# Reshaping a nanobody interface against a RelE/ParE family toxin

The target was a RelE/ParE family toxin from a type II toxin-antitoxin system of Actinomycetes: MSLAFEFHPEADAEFDADVFWYEDREPGLGRRFRMQVGAAVDAVVQDPEAWAVWPGWDREPVVRSKGVHSFSYRVVYFAQDDVLTIVAVANTKRRPGYWRDRVGV

The starting binder was a nanobody (VHH): QVQLQESGGGLVQPGGSLRLSCAASGFTSSKGSTSWVRQAPGEGREWVSTIIDIFDSTYYADSVKGRFTIARDNVKNTLYLLMDSLKSDDTAVYYCARGKGSGPGNLYWGQGTQVTVSS

Folding the sequences together gives this model.
């Protein structure tokens, strides 16, 4: 297990925004979204190497993603130097790889 | 300025209990994890437990599972480690740690609190 888990600051902000967006559409929906992202994060933390490498990713650190149940989202992450970093809670309808500049910086 | 401060360590007999605290200040995000890591004399650092605040998710090393409980008080911004059924092998300096969110090897650490399990 990594010694630490973090959200990249931009991933943190976009996740908050999407939770609030869902909650504004329907009371309780933001909470359900957060819970399903939490379940995906749980799977990632327990076995960081179990999930698919991002398509076409050919550099270090290796970037992987895990699907979020019931929502069209993926948790995009990498593990490096005892830290597991969430680089995006990515809506799959956004430009694939929009988060690429968050890796390794 | 970011600060982590551990407290609550001490001398306890085998089978005893302790509660460690980690007070955190200066962090602007509540979504990261905070971990307990311990280091026994002459040993490397050993991960003990992690909590991910936003998801209320907790994780434990096999060596402490069922005996230790991690918990967080978000109002006080304080992390706890409840240690039950302590063994001599649990003797170590206990640190809380949190990632900085960027850059390799970037962790914030506390100063540590000594736990000694001895009869």
């Amino acid at each position: 297990m990594s010694l630490a888990f973090e959200f990249h600051p931009e991933a943190d902000a976009e996740f908050d925004a999407d939770v609030f967006w869902y909650e504004d559409r329907e009371p309780g929906l933001g909470r359900r979204f957060r819970m399903q992202v939490g379940a995906a994060v749980d799977a990632v933390v327990q076995d960081p190497e179990a999930w698919a490498v991002w398509p076409g990713w050919d550099r270090e650190p290796v970037v992987r993603s895990k699907g979020v149940h019931s929502f069209s989202y993926r948790v995009v992450y990498f593990a490096q130097d005892d830290v597991l970093t969430i680089v995006a809670v990515a809506n799959t309808k956004r430009r694939p790889g929009y988060w690429r500049d968050r890796v390794g910086v | 300025q970011v600060q982590l401060q551990e407290s609550g360590g001490g001398l306890v007999q085998p089978g005893g209990s302790l509660r460690l605290s980690c007070a955190a200040s200066g962090f602007t995000s509540s979504k990261g994890s905070t971990s307990w890591v311990r280091q026994a004399p002459g040993e490397g650092r050993e991960w003990v437990s992690t909590i991910i605040d936003i998801f209320d998710s907790t994780y434990y090393a096999d060596s402490v599972k069922g005996r230790f409980t991690i918990a967080r008080d978000n109002v006080k911004n304080t992390l706890y480690l409840l240690m039950d059924s302590l063994k001599s092998d649990d003797t170590a300096v206990y640190y809380c740690a949190r990632g900085k969110g960027s850059g390799p090897g970037n962790l914030y650490w506390g100063q540590g609190t000594q736990v000694t399990v001895s009869s």

The site combined the toxin's N-terminal segment, including the strand from Ala4 to Phe7, with nearby Val83 and helical surfaces bearing Asp12, Phe15 and Arg34 through Gln46. Numbering is sequential along each chain and follows no antibody scheme.

All structures and binding effects here were computed, and none was measured. Each trial mutated the parent sequence, the best design so far, and only a predicted gain was carried forward.

## The toxin's strand and its flanks

Trial 1 combined I52V in CDR2 with R98H in CDR3. Binder Ile52 had rested against target Phe5, and Arg98 had formed a salt bridge with target Glu6. The variant was predicted to bind far worse. It could not be placed reliably on the toxin; a smaller hydrophobic contact, a lost charge pair or both may have been responsible.

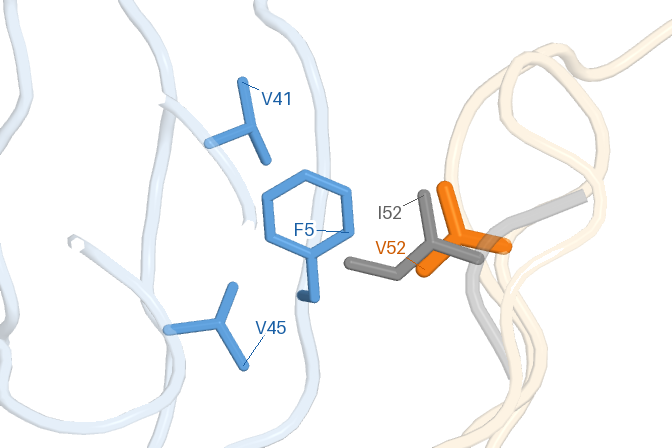
I52V beside target Phe5, Val41 and Val45, with the old side chain in gray, the new one in orange and target residues in blue. Here and below, any dashes link polar atoms that lie close in one sampled model; the text goes by what most predictions agree on, which may be fewer bonds.

Trial 2 made S29R and S33R in CDR1. Ser29 had hydrogen-bonded to target Asp12, while Ser33 had bonded to the backbone of target Phe5 through both its backbone and its hydroxyl. A large predicted loss followed, with no dependable binding geometry. Arginine may have been too long for a spot where the two backbones met.

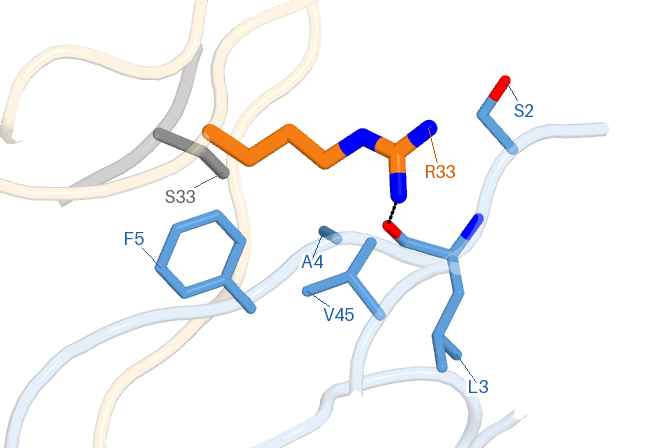
S33R near target Ser2 through Phe5 and Val45.

Trial 3 tested K100L, at a CDR3 lysine that only grazed target Glu6. The mutation was predicted to be neutral. Leu100 hydrogen-bonded to Glu6 through its backbone, and binder Ser57 gained a bond to target Asp42. The lysine's charge had apparently contributed little.

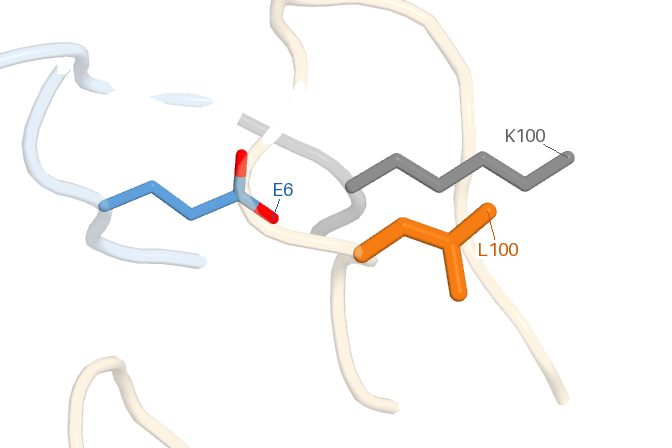
K100L beside target Glu6.

In trial 4, S33W and S35L replaced serines that had hydrogen-bonded to the backbones of target Phe5 and Leu3, respectively. The pair was predicted to be strongly deleterious, and no convincing complex emerged. Bulky side chains without hydroxyls plausibly kept the toxin's strand from approaching.

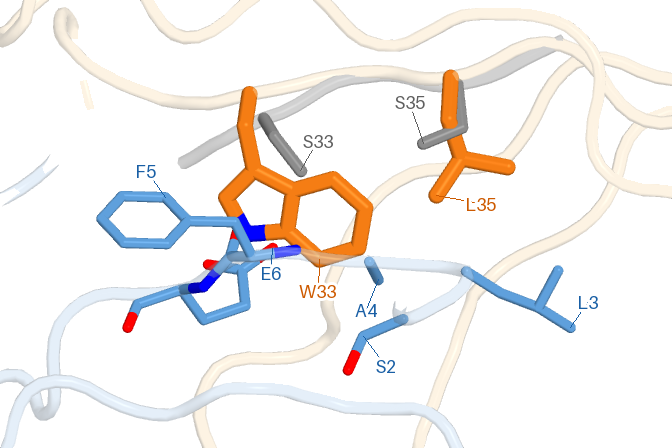
S33W and S35L, overlaid on the parent's pose, with target Ser2 through Glu6.

Trial 5 introduced I54D and S102D. Ile54 in CDR2 had leaned on target Phe15, whereas Ser102 in CDR3 had no stable partner. This design was predicted to bind much worse. Its placement was uncertain, but putting a carboxylate against an aromatic ring would be expected to carry a desolvation cost.

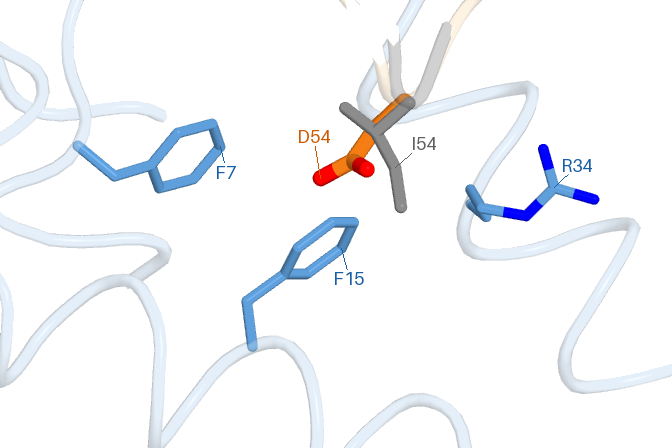
I54D, overlaid on the parent's pose, with target Phe7, Phe15 and Arg34.

Trial 6 paired S33G, at the serine bonded to target Phe5, with S102D, again at the unengaged CDR3 serine. The result was a predicted gain, and the variant became the parent sequence. Gly33 kept only the backbone-to-backbone bond with Phe5, and Asp102 brushed target Pro9. Removing the side chain may have eased the fit against the strand, although neither mutation was tested alone. Because Asp102 was tolerated here, I54D was the likelier cause of the preceding loss.

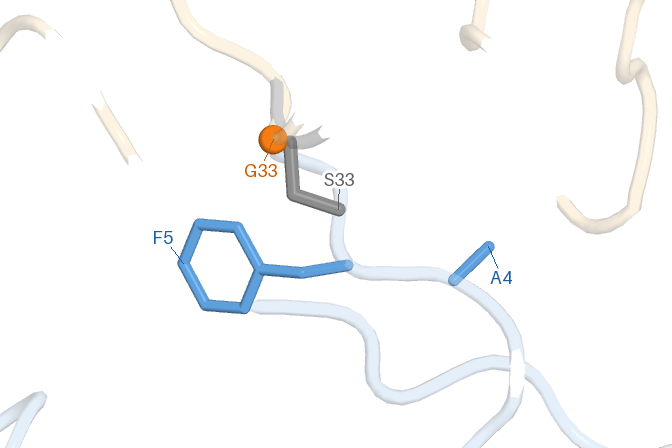
S33G beside target Ala4 and Phe5.

## Around target Glu6 and the neighboring helices

Trial 7 made G32H and I54V. Binder Gly32 had lain at the edge of target Phe5 and Glu6, and Ile54 now rested on target Arg34. The predicted loss was large. His32 found no lasting contact and Val54 scarcely reached Arg34, suggesting that packing had been given up with nothing in return.

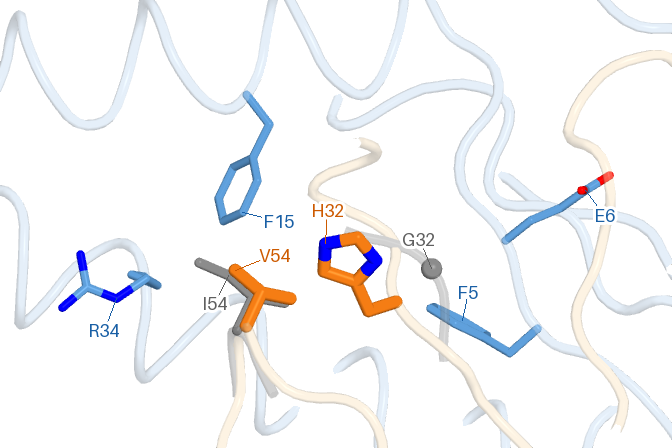
G32H and I54V with target Phe5, Glu6, Phe15 and Arg34.

Trial 8 changed the same lightly engaged glycine with G32N and added P104S, at a CDR3 proline that by then had no steady contact. The variant was predicted to bind better, and both mutations were kept. Asn32 lay against target Glu6 and hydrogen-bonded to the backbone of target Phe7, while Ser104 skimmed target Glu6 and Gln80. The amide probably helped by extending hydrogen bonding along the strand, though freeing the loop from proline could also have mattered.

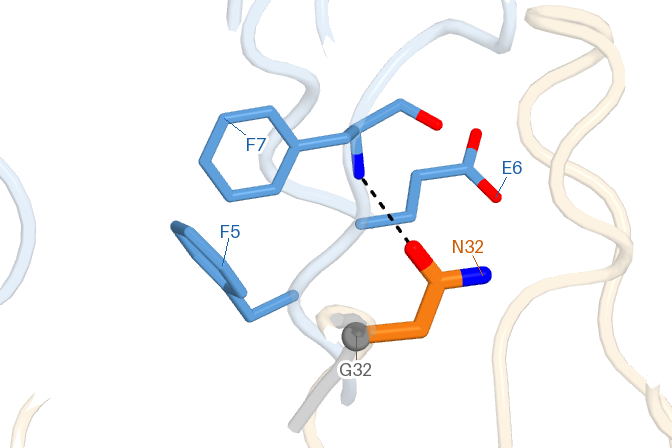
G32N beside target Phe5, Glu6 and Phe7.

Trial 9 combined N32Y, at the asparagine bonded to target Phe7, with N106S, at a residue in marginal contact with target Val83. Together they were predicted to be deleterious. Tyr32 still met target Glu6 but lacked the backbone bond, and Ser106 made no steady contact. Packing alone may have been a poor substitute for that bond.

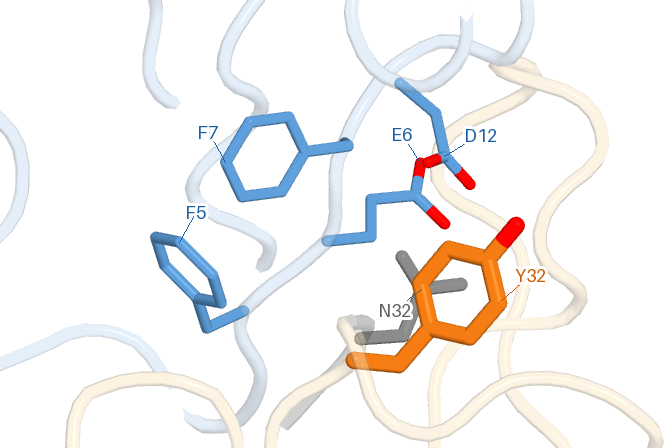
N32Y with target Phe5, Glu6, Phe7 and Asp12.

Trial 10 introduced G33E and Y59A. Gly33 had paired with the backbone of target Phe5; Tyr59 in CDR2 had hydrogen-bonded to target Asp42 and covered Val45 and Gln46. The design was predicted to bind far worse. Glu33 touched Phe5 without the backbone bond, Ala59 hardly reached the helix, and binder Asn32 lost its hold on the strand. New contacts elsewhere, including binder Arg45 with target Leu3, apparently could not make up for disturbing both surfaces.

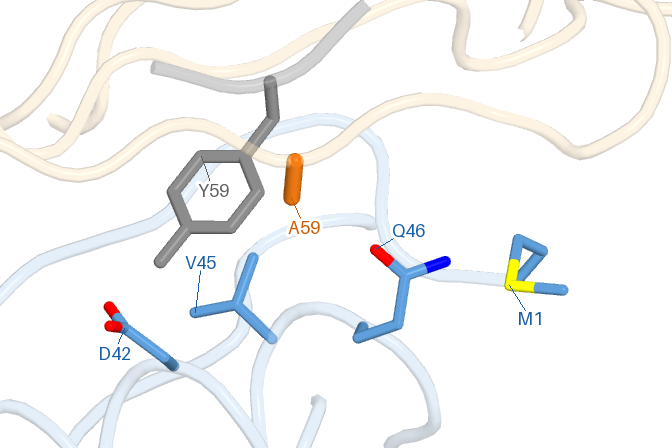
Y59A with target Met1, Asp42, Val45 and Gln46.

## CDR3 beside target Ala4 and Val83

Trial 11 made G99Y and G105E. Both glycines had lightly touched target Glu6, with Gly99 also near target Ala4 and Gly105 near target Val83. The outcome was a large predicted loss. Tyr99 pressed against all three residues and Glu105 grazed target Val105, but binder Gly101 lost its backbone bond to Glu6 and binder Leu107 left Val83. Added bulk or charge may have displaced the loop.

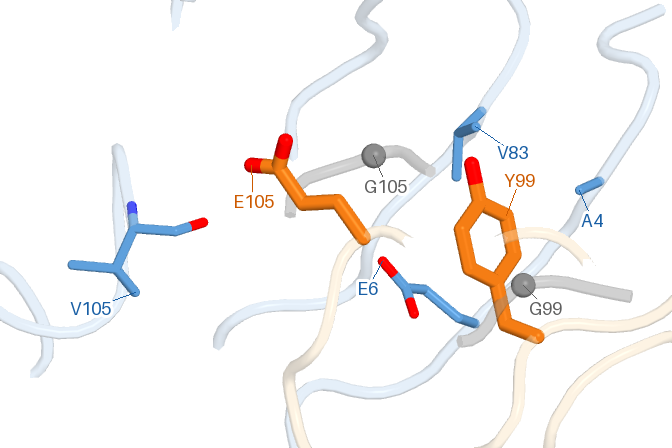
G99Y and G105E with target Ala4, Glu6, Val83 and Val105.

Trial 12 tested L107I alone, at a leucine nestled against target Leu3 and Val83. It was predicted to be beneficial and joined the parent sequence. Ile107 contacted target Ala4 and Val83, and the backbone of binder Gly103 gained a hydrogen bond to target Glu6. Isoleucine branches closer to the backbone than leucine does, so the gain probably came from shape at an unchanged size.

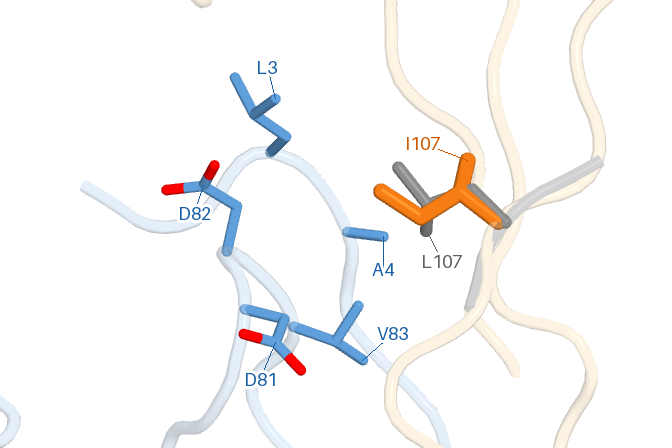
L107I with target Leu3, Ala4, Asp81, Asp82 and Val83.

Trial 13 combined N32H and G99A. Asn32 had engaged target Glu6 and Phe7, and Gly99 had only skirted target Ala4 and Glu6. Predicted binding was essentially unchanged. His32 kept the bond to the Phe7 backbone and Ala99 met Glu6, but binder Lys100 and Gly103 lost their backbone bonds to Glu6, perhaps cancelling any benefit. Histidine had found no partner in trial 7, so its fit seemed to depend on the surrounding sequence.

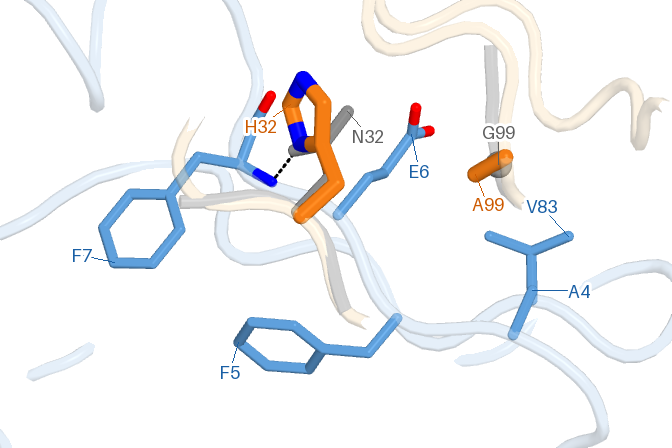
N32H and G99A with target Ala4 through Phe7 and Val83.

## CDR2 on the helical face

Trial 14 made F55L and Y59V. Phe55 had filled a patch formed by target Phe7, Phe15, Arg34, Val37, Gly38 and Val41, while Tyr59 had contacted target Met1, Asp42, Val45 and Gln46. The variant was predicted to bind worse. Leu55 reached only target Met35 and Gly38, Val59 retained only Gln46, and binder Gly33 lost its bond to the strand. The smaller side chains probably could not span the surfaces that the rings had covered.

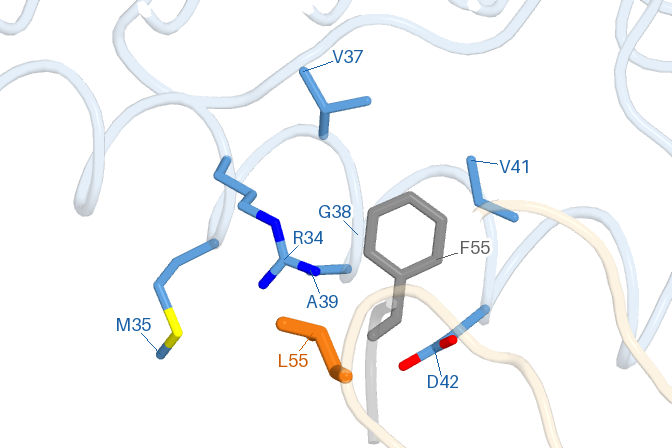
F55L with target Arg34, Met35, Val37, Gly38 and Val41.

Trial 15 paired I54Y, at the isoleucine resting on target Arg34, with G99A, at the glycine bordering target Ala4 and Glu6. A predicted gain made this the new parent sequence. Tyr54 lay against both target Phe15 and Arg34, and Ala99 contacted Glu6. An aromatic ring suits a site between phenylalanine and arginine, and G99A had been part of a neutral pair, so tyrosine was the likelier contributor, although it was not isolated.

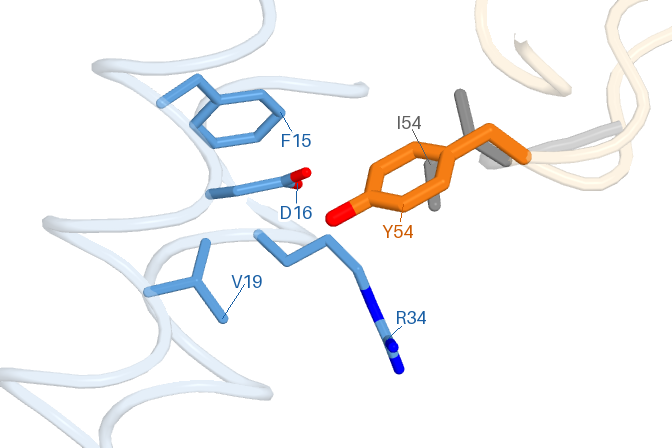
I54Y with target Phe15, Asp16, Val19 and Arg34.

Trial 16 introduced F55P and G103A. Phe55 had occupied the hydrophobic patch around target Phe7 and Val37, and Gly103 had brushed target Glu6, His8 and Pro9. These mutations were predicted to be severely deleterious, leaving no trustworthy model of the complex. Proline removed the aromatic ring and restricted the backbone, either of which could have unseated CDR2.

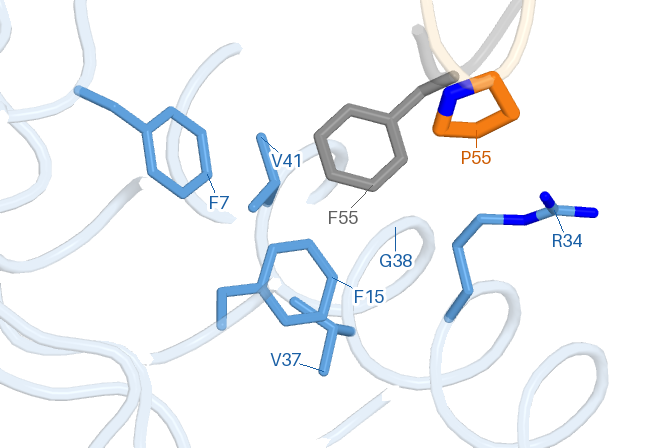
F55P, overlaid on the parent's pose, with target Phe7, Phe15, Arg34, Val37, Gly38 and Val41.

Trial 17 made Y54I and I107D, at residues that had covered target Phe15 and Arg34, and target Ala4 and Val83, respectively. The design was predicted to bind much worse. Ile54 retained only Arg34, Asp107 scarcely met its neighbors, and binder Val37 and Tyr59 also lost contacts. A charge on a nonpolar patch probably compounded the removal of the ring.

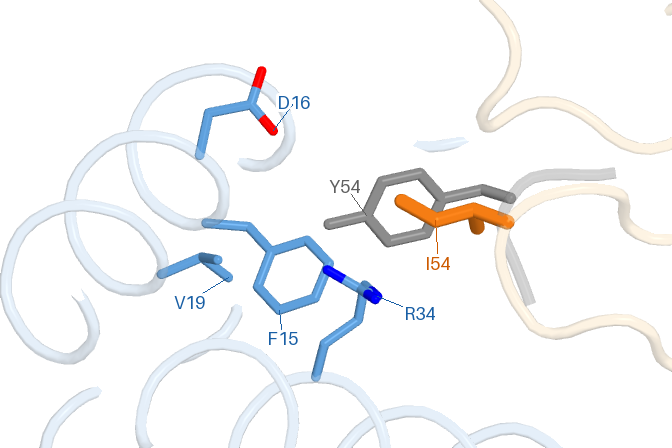
Y54I with target Phe15, Asp16, Val19 and Arg34.

## The rim of the interface

Trial 18 combined D102V and G103R. Asp102 had sat near the like charge of target Glu6, and Gly103 had lightly touched target Glu6, His8 and Pro9. The pair was predicted to be neutral. Val102 made only glancing contacts and Arg103 no steady ones, although binder Ile107 gained target Leu3. Any repulsion from Asp102 had presumably been mild.

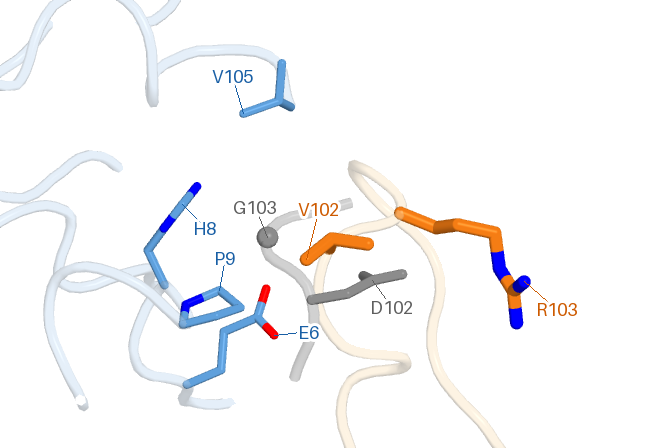
D102V and G103R with target Glu6, His8, Pro9 and Val105.

Trial 19 tested S30D in CDR1 and D56G in CDR2, where neither original residue had held a target contact. Predicted binding stayed about the same. The replacements were equally unengaged, consistent with positions outside the binding surface.

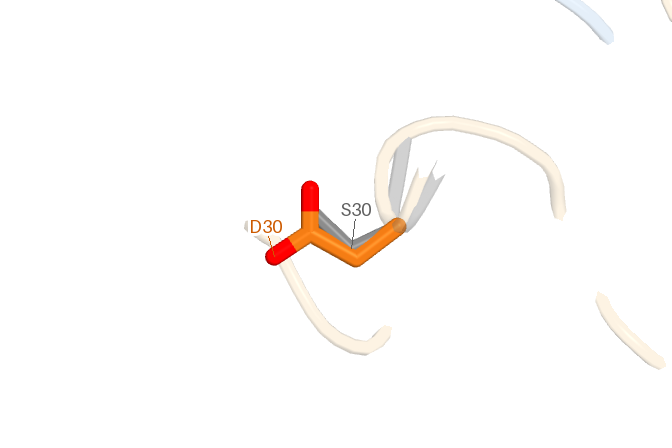
S30D, with no target residue close enough to be drawn.

## What the toxin's surface favored

The best design came from trial 15 and was predicted to bind far better than the start. It carried G32N, S33G, I54Y, G99A, S102D, P104S and L107I.

Its sequence was: QVQLQESGGGLVQPGGSLRLSCAASGFTSSKNGTSWVRQAPGEGREWVSTIIDYFDSTYYADSVKGRFTIARDNVKNTLYLLMDSLKSDDTAVYYCARAKGDGSGNIYWGQGTQVTVSS

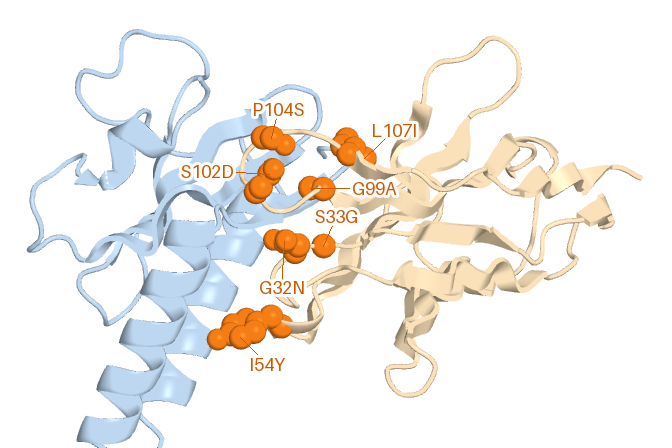
The whole final complex, with the target in pale blue, the binder in pale orange and side chains that differ from the start as orange spheres.

Along the toxin's N-terminal segment, the predictions favored close approach and hydrogen bonds to its backbone, supplied by binder Gly33, Ser35 and Asn32. On the helical face they favored aromatic side chains at binder positions 54, 55 and 59. Beside target Ala4 and Val83 they favored hydrophobic Ile107, with a small residue at binder position 99.

Binder Lys31 formed salt bridges with target Asp12 and Asp16, and framework Val37, Trp47 and Trp109 surrounded target Leu3, but none of these was varied.

The predictions disfavored bulk at binder positions 33 and 35, negative charge at 54 or 107, and removal of the aromatic rings at 55 and 59, although these lessons all came from paired mutations. Changing charges at the rim offered little predicted benefit.